# Substitutions in a minibinder for a Robinsoniella DNA ligase

The target was DNA ligase (ATP) from Robinsoniella, possibly a single domain of it.

Target sequence: MANEEYIVTGYIYKVRNIYSLVLGRYRNGRLLYKGHITLGVSAGVIKTLVPTGRNPFSILPKGNENAIWVAHQVCTVEYIPNTKGAMRQPVFKGMRLDVYPEEVEE

Starting binder: MKEEIKRAREERRKVGEKILKELKVDPNYKVKAKVAGVEKEAKNLYYGYVVIILLDKNGEVVDVKIYKVRVILKN

Predicted structure:
Amino acid sequence: MANEEYIVTGYIYKVRNIYSLVLGRYRNGRLLYKGHITLGVSAGVIKTLVPTGRNPFSILPKGNENAIWVAHQVCTVEYIPNTKGAMRQPVFKGMRLDVYPEEVEE
Amino acid sequence: MKEEIKRAREERRKVGEKILKELKVDPNYKVKAKVAGVEKEAKNLYYGYVVIILLDKNGEVVDVKIYKVRVILKN
Repeated sequence: MANEEYIVTGYIYKVRNIYSLVLGRYRNGRLLYKGHITLGVSAGVIKTLVPTGRNPFSILPKGNENAIWVAHQVCTVEYIPNTKGAMRQPVFKGMRLDVYPEEVEE
Repeated sequence: MKEEIKRAREERRKVGEKILKELKVDPNYKVKAKVAGVEKEAKNLYYGYVVIILLDKNGEVVDVKIYKVRVILKN
């Protein structure tokens, strides 16, 4: 199991109080899209996010057409790493108040 | 630029701490402050948000207050 920090850049409402967070990480000063996290994300967490309306990615990533972009914060995600570096079975573990978004790199 | 961004976030944390000290909240609630975002608006002028979160005894969010805060980095 891995526990890694990700930048929360936005959220997406799914259904029945189910939300996904839109994840990012920096590589050489560029913000990279790193997918979504849904399991473990509560409506309470969503209430603490600040909508900005600004897509931070240079190209809108596919599947994010309905994203609500937010002021960046950091979270922890627990997952099973695969051999290609993707997250398997990711779980949201909480917001990180002690980590700055600019410090979250691949 | 990263150093100015860090300084701006730290100044906003101080604003959040001052807000927490001045809040009078029912002792049955817990209050947290965090900062979110950072944007450069002009030379030495940055803004971002202070988010005040009120939690009940079960850890559920019962209220959120959001403040847009501008800071001027001196020098």

All structures and binding effects described here were computed, not measured.

## Step 1: E to R at position 4

The starting binder served as the first template. Its E4, in the first helix, had no stable target contact. With arginine there, predicted affinity fell sharply, and the complex could not be modelled reliably. The contacts did not explain why.

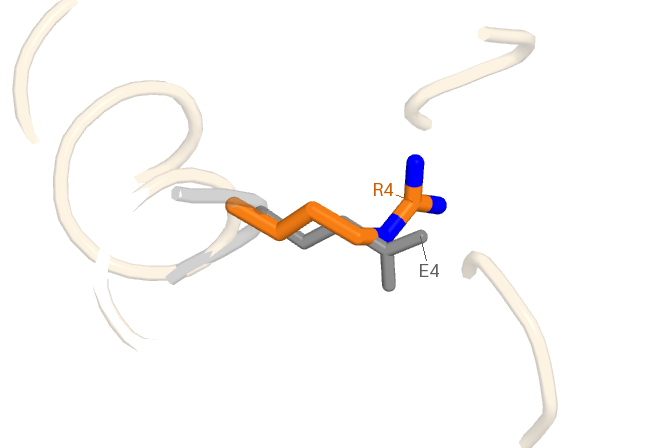
E to R at position 4, old side chain gray and new orange, with no target residue (otherwise blue) near enough to draw. Only one of the repeated predictions is pictured each time, with dashes for its possible hydrogen bonds; some don't hold up in repeat predictions, and the text doesn't count them.

## Step 2: I to V at position 5, V to A at position 51

The binder's helical I5 rested against target E102, while V51, on the second strand, grazed target T48 and V50. The variant was expected to be a far weaker binder, and its placement was uncertain. Either smaller side chain may have loosened the packing.

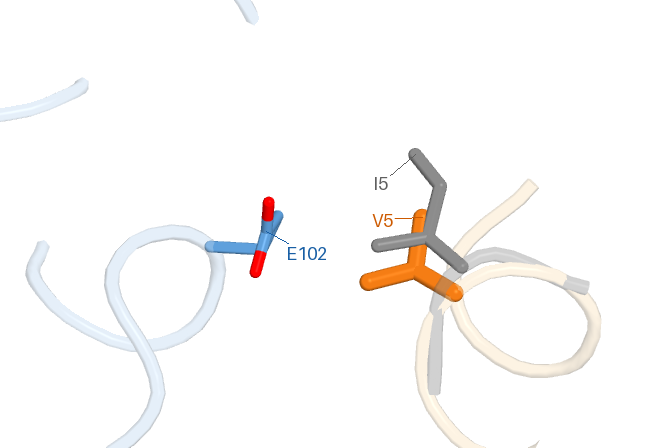
I to V at position 5, overlaid on the template's pose beside target E102.

## Step 3: A to G at position 36

A36, on the binder's first strand, lay against target Q73. Glycine made binding much less likely, by the model, and no clear binding mode emerged. Losing the methyl group probably removed packing and made the strand more flexible.

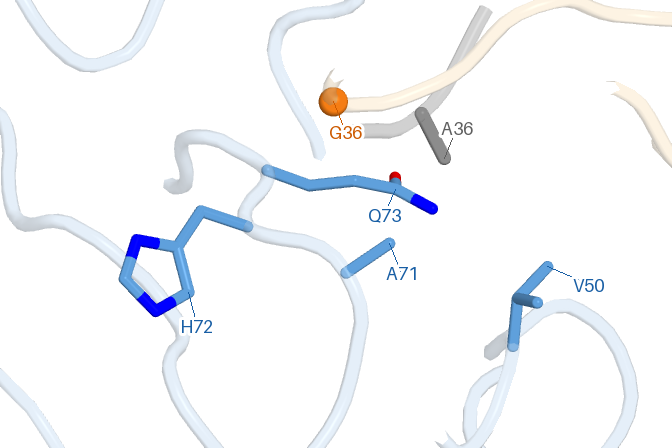
A to G at position 36, with target V50, A71, H72 and Q73.

## Step 4: K to Q at position 34, I to T at position 66

On the binder's strands, K34 hydrogen-bonded to target T48 and Q73 and leaned on Q73 and L97, while I66 met target V50. Predicted affinity fell, with no dependable arrangement of the complex. Losing either lysine's reach and charge or isoleucine's nonpolar surface could have been responsible.

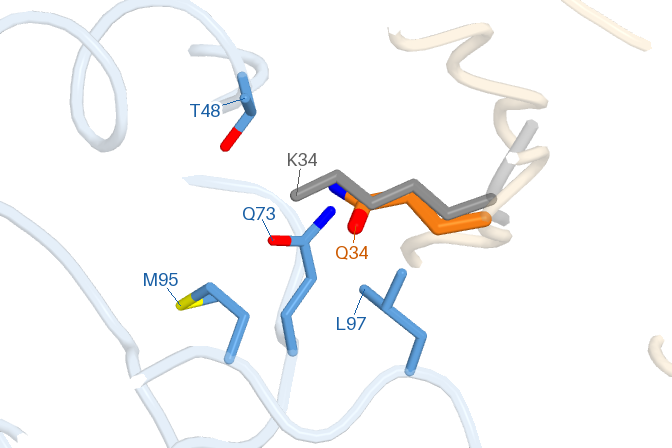
K to Q at position 34, with target T48, Q73, M95 and L97.

## Step 5: Y to K at position 47

Y47, on the binder's second strand, made no lasting contact with the target. Lysine brought a steep drop in predicted affinity. The binder could not be placed with confidence, and no direct contact of the tyrosine accounted for that.

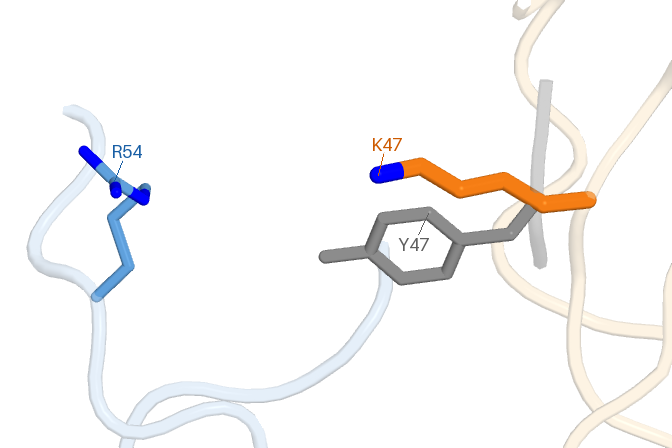
Y to K at position 47, near target R54.

## Step 6: Y to E at position 47

The same tyrosine next became glutamate. This variant was also expected to bind far more weakly, and its position was unresolved. Since both charges fared badly, the aromatic ring may have supported the binder's own fold.

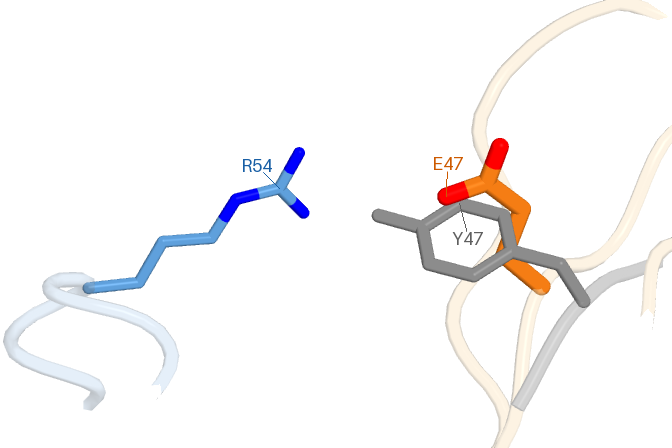
Y to E at position 47, near target R54.

## Step 7: E to D at position 39

E39, on the binder's first strand, formed a salt bridge with target R54. With aspartate, predicted affinity plunged, and no convincing complex remained. Aspartate has the same charge but is one carbon shorter, so reach probably mattered.

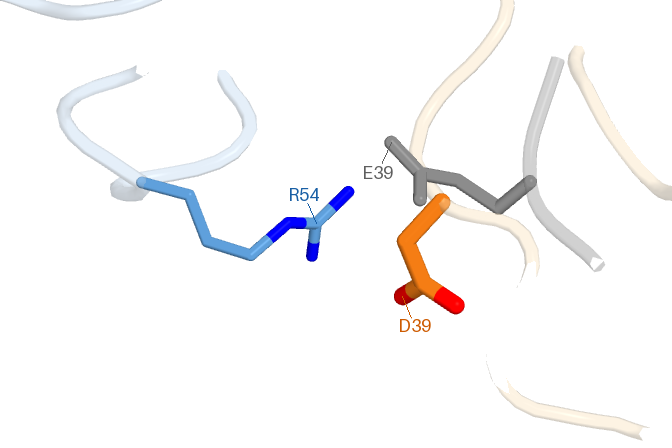
E to D at position 39, overlaid on the template's pose beside target R54.

## Step 8: K to P at position 2, R to K at position 13

In the binder's first helix, K2 formed a salt bridge with target E105, and R13 hydrogen-bonded to the backbone of target L97. Predicted affinity hardly moved, so the template stayed. Neither new residue held a contact, though binder V51 settled against target T48. The lost interactions may have been dispensable, or opposing effects may have cancelled.

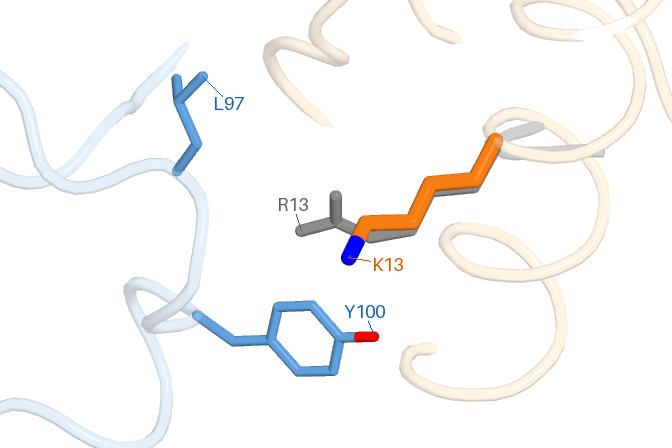
R to K at position 13, with target L97 and Y100.

## Step 9: K to R at position 34, N to K at position 58

Binder K34 engaged target T48, Q73 and L97, whereas N58, in a binder loop, had no regular partner. Predicted affinity rose, and this variant became the template.

R34 kept the hydrogen bonds to target T48 and Q73 and pressed against T48, M95 and L97. Binder V51 also closed onto target T48. Arginine's longer, broader side chain plausibly suited this patch, although neither substitution was tested alone.

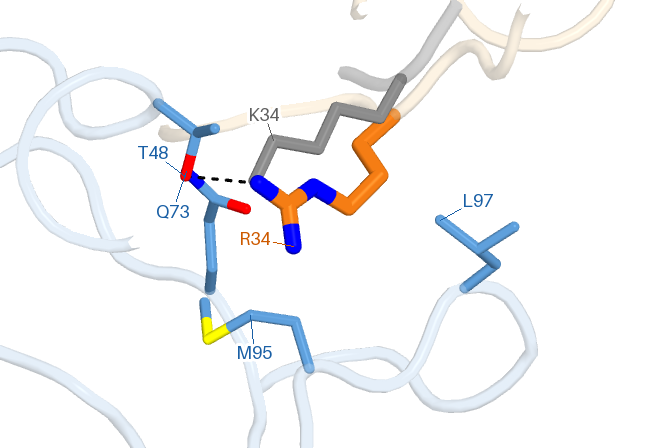
K to R at position 34, with target T48, Q73, M95 and L97.

## Step 10: I to L at position 5, Y to L at position 49

Binder I5 touched target E102, and Y49, on the second strand, covered target V50 and A71. By the model, the variant was far less likely to bind, and it found no well-defined position. Leucine may have replaced the flat ring poorly, or its different branching may have disturbed position 5.

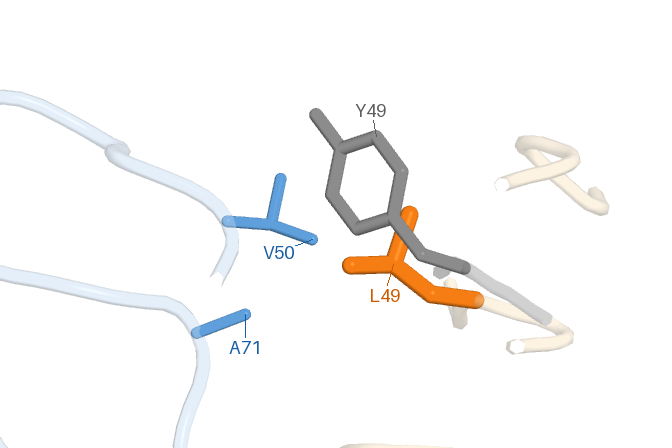
Y to L at position 49, with target V50 and A71.

## Step 11: R to K at position 13

In the current template, R13 hydrogen-bonded to target Y100 as well as the L97 backbone. Lysine, now introduced alone, was expected to give a stronger binder and was carried forward.

K13 only brushed those residues. Binder E10 came to rest on target Y100, while binder R34 lost its packing against target T48. A smaller side chain may have let the helix sit more comfortably. In step 8, the proline or the different template could have masked this benefit.

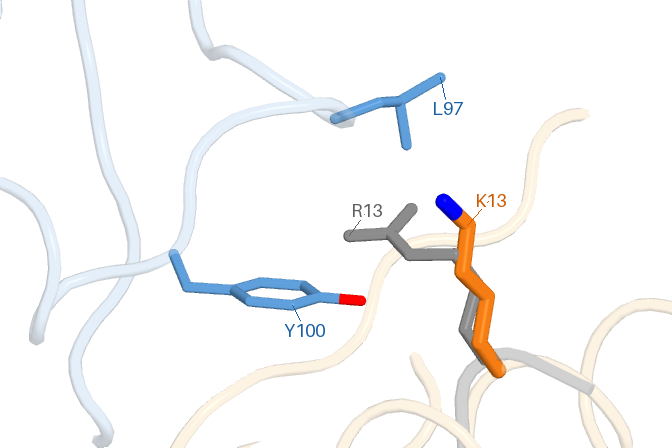
R to K at position 13, beside target L97 and Y100.

## Step 12: R to D at position 9, V to L at position 35

The binder's helical R9 lay across target Y100 and P101 and formed a salt bridge with E102. V35, on the first strand, skimmed target Q73. Predicted affinity fell heavily.

Both new residues touched target Y100, but binder E10 lost a hydrogen bond to it, and D9 put a negative charge near target E102. Repulsion was a likely cause, though L35 may have contributed.

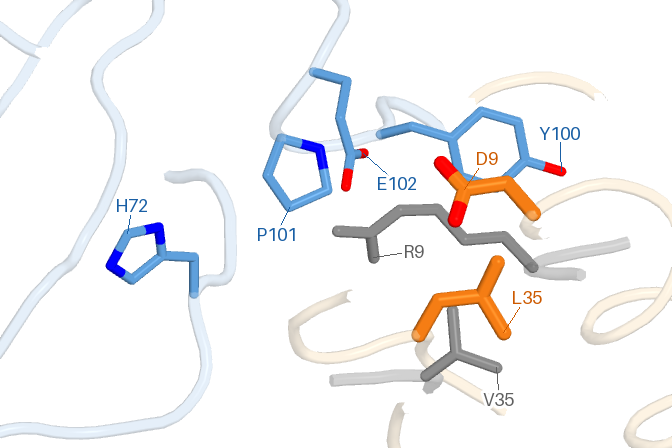
R to D at position 9 and V to L at position 35, with target H72, Y100, P101 and E102.

## Step 13: R to Y at position 9, I to Y at position 53

Binder R9 paired with target E102, and I53, on the second strand, sat against target T48. The two tyrosines made binding much less likely, by the model, leaving no trustworthy structure of the complex. A missing salt bridge or crowding near T48 could have explained this.

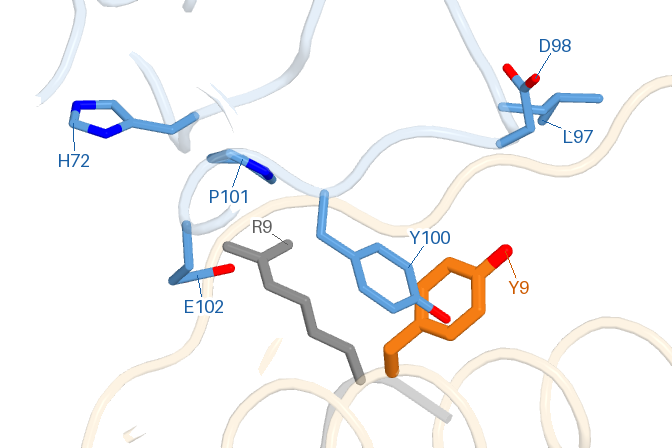
R to Y at position 9, overlaid on the template's pose with target H72, L97, D98, Y100, P101 and E102.

## Step 14: K to Q at position 32

K32, on the binder's first strand, lacked a consistent target contact. Glutamine raised predicted affinity and joined the template. Q32 nestled against target L97, perhaps because a neutral side chain was easier to accommodate beside a hydrophobic one.

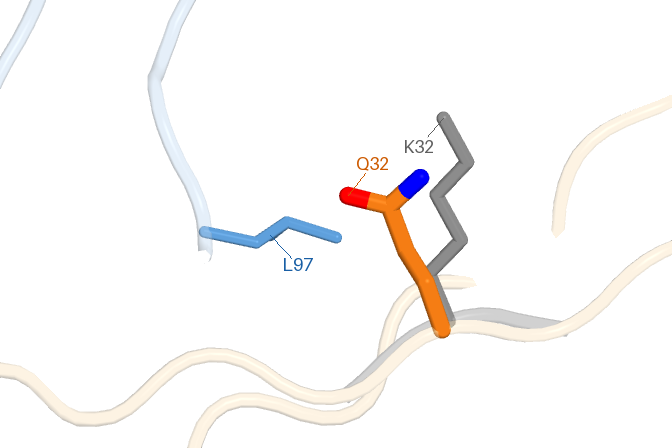
K to Q at position 32, with target L97.

## Step 15: R to L at position 12, L to F at position 55

Neither R12, in the binder's first helix, nor L55, on its second strand, held a target contact. The variant was expected to be a stronger binder, and both substitutions were kept.

The new residues also had no steady target partners. However, binder K2 gained packing and a backbone hydrogen bond with target E102, binder K6 formed a salt bridge with target E103, and binder R9 lost some packing against E102. The nonpolar substitutions may have repositioned the helix indirectly.

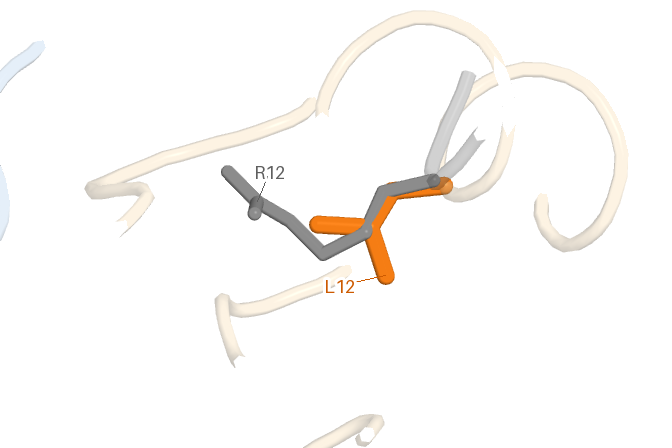
R to L at position 12, with no target residue near enough to draw.

## Step 16: K to V at position 13

Binder K13 now made only glancing contact with target Y100. Valine left predicted affinity essentially unchanged, and the template retained lysine. V13 had no persistent contact, suggesting that lysine's earlier benefit came mainly from removing arginine.

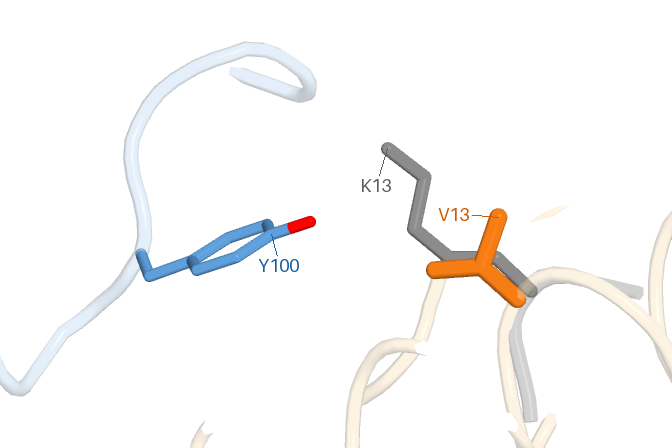
K to V at position 13, with target Y100.

## Step 17: E to R at position 10, A to L at position 33

The binder's helical E10 hydrogen-bonded to target Y100, and A33, on the first strand, lightly touched target L97. Predicted affinity stayed about level, and neither substitution was adopted.

R10 lost the hydrogen bond, and L33 still only grazed L97. Binder K6 lost its bridge to target E103, and binder R9 its contact with target P101. The contacts did not reveal why these losses were tolerated.

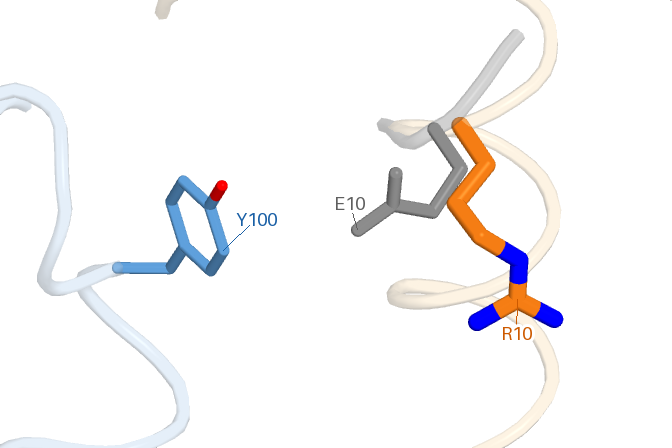
E to R at position 10, with target Y100.

## The final design

The best design came from step 15 and was expected to be a far stronger binder than the start. It carried the new residues L12, K13, Q32, R34, F55 and K58.

Final binder: MKEEIKRAREELKKVGEKILKELKVDPNYKVQARVAGVEKEAKNLYYGYVVIILFDKKGEVVDVKIYKVRVILKN

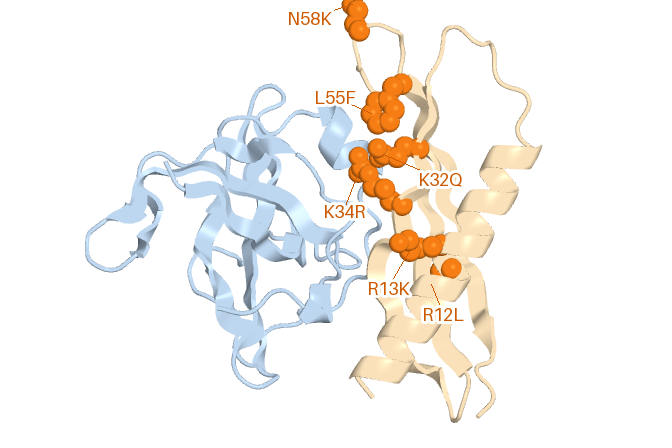
The final complex, with the target pale blue, the binder pale orange and side chains that differ from the start as orange spheres.

## What this target wants

The predictions favored a helix presenting positive charges to the target's acidic end. Binder K2, K6 and R9 paired with target E105, E103 and E102, respectively, although the lysine bridges appeared dispensable. Binder I5 added packing, and position 13 did better with a side chain smaller than arginine.

On the first strand, they favored neutral Q32 beside target L97, long R34 reaching target T48, M95 and L97, and A36 against target A71 and Q73. Binder G37 made a backbone hydrogen bond with target H72, and position 39 seemed to need glutamate's length to reach target R54.

Hydrophobic packing completed the modelled interface: binder Y49, V51, I53, V61, V64 and I66 together covered target G44, K47, T48, V50 and A71.

The predictions argued against arginine at binder position 4, glycine at 36, aspartate at 39 and either charge at 47. Replacing I5, R9, Y49, V51, I53 or I66 also looked risky, though that evidence came only from paired substitutions.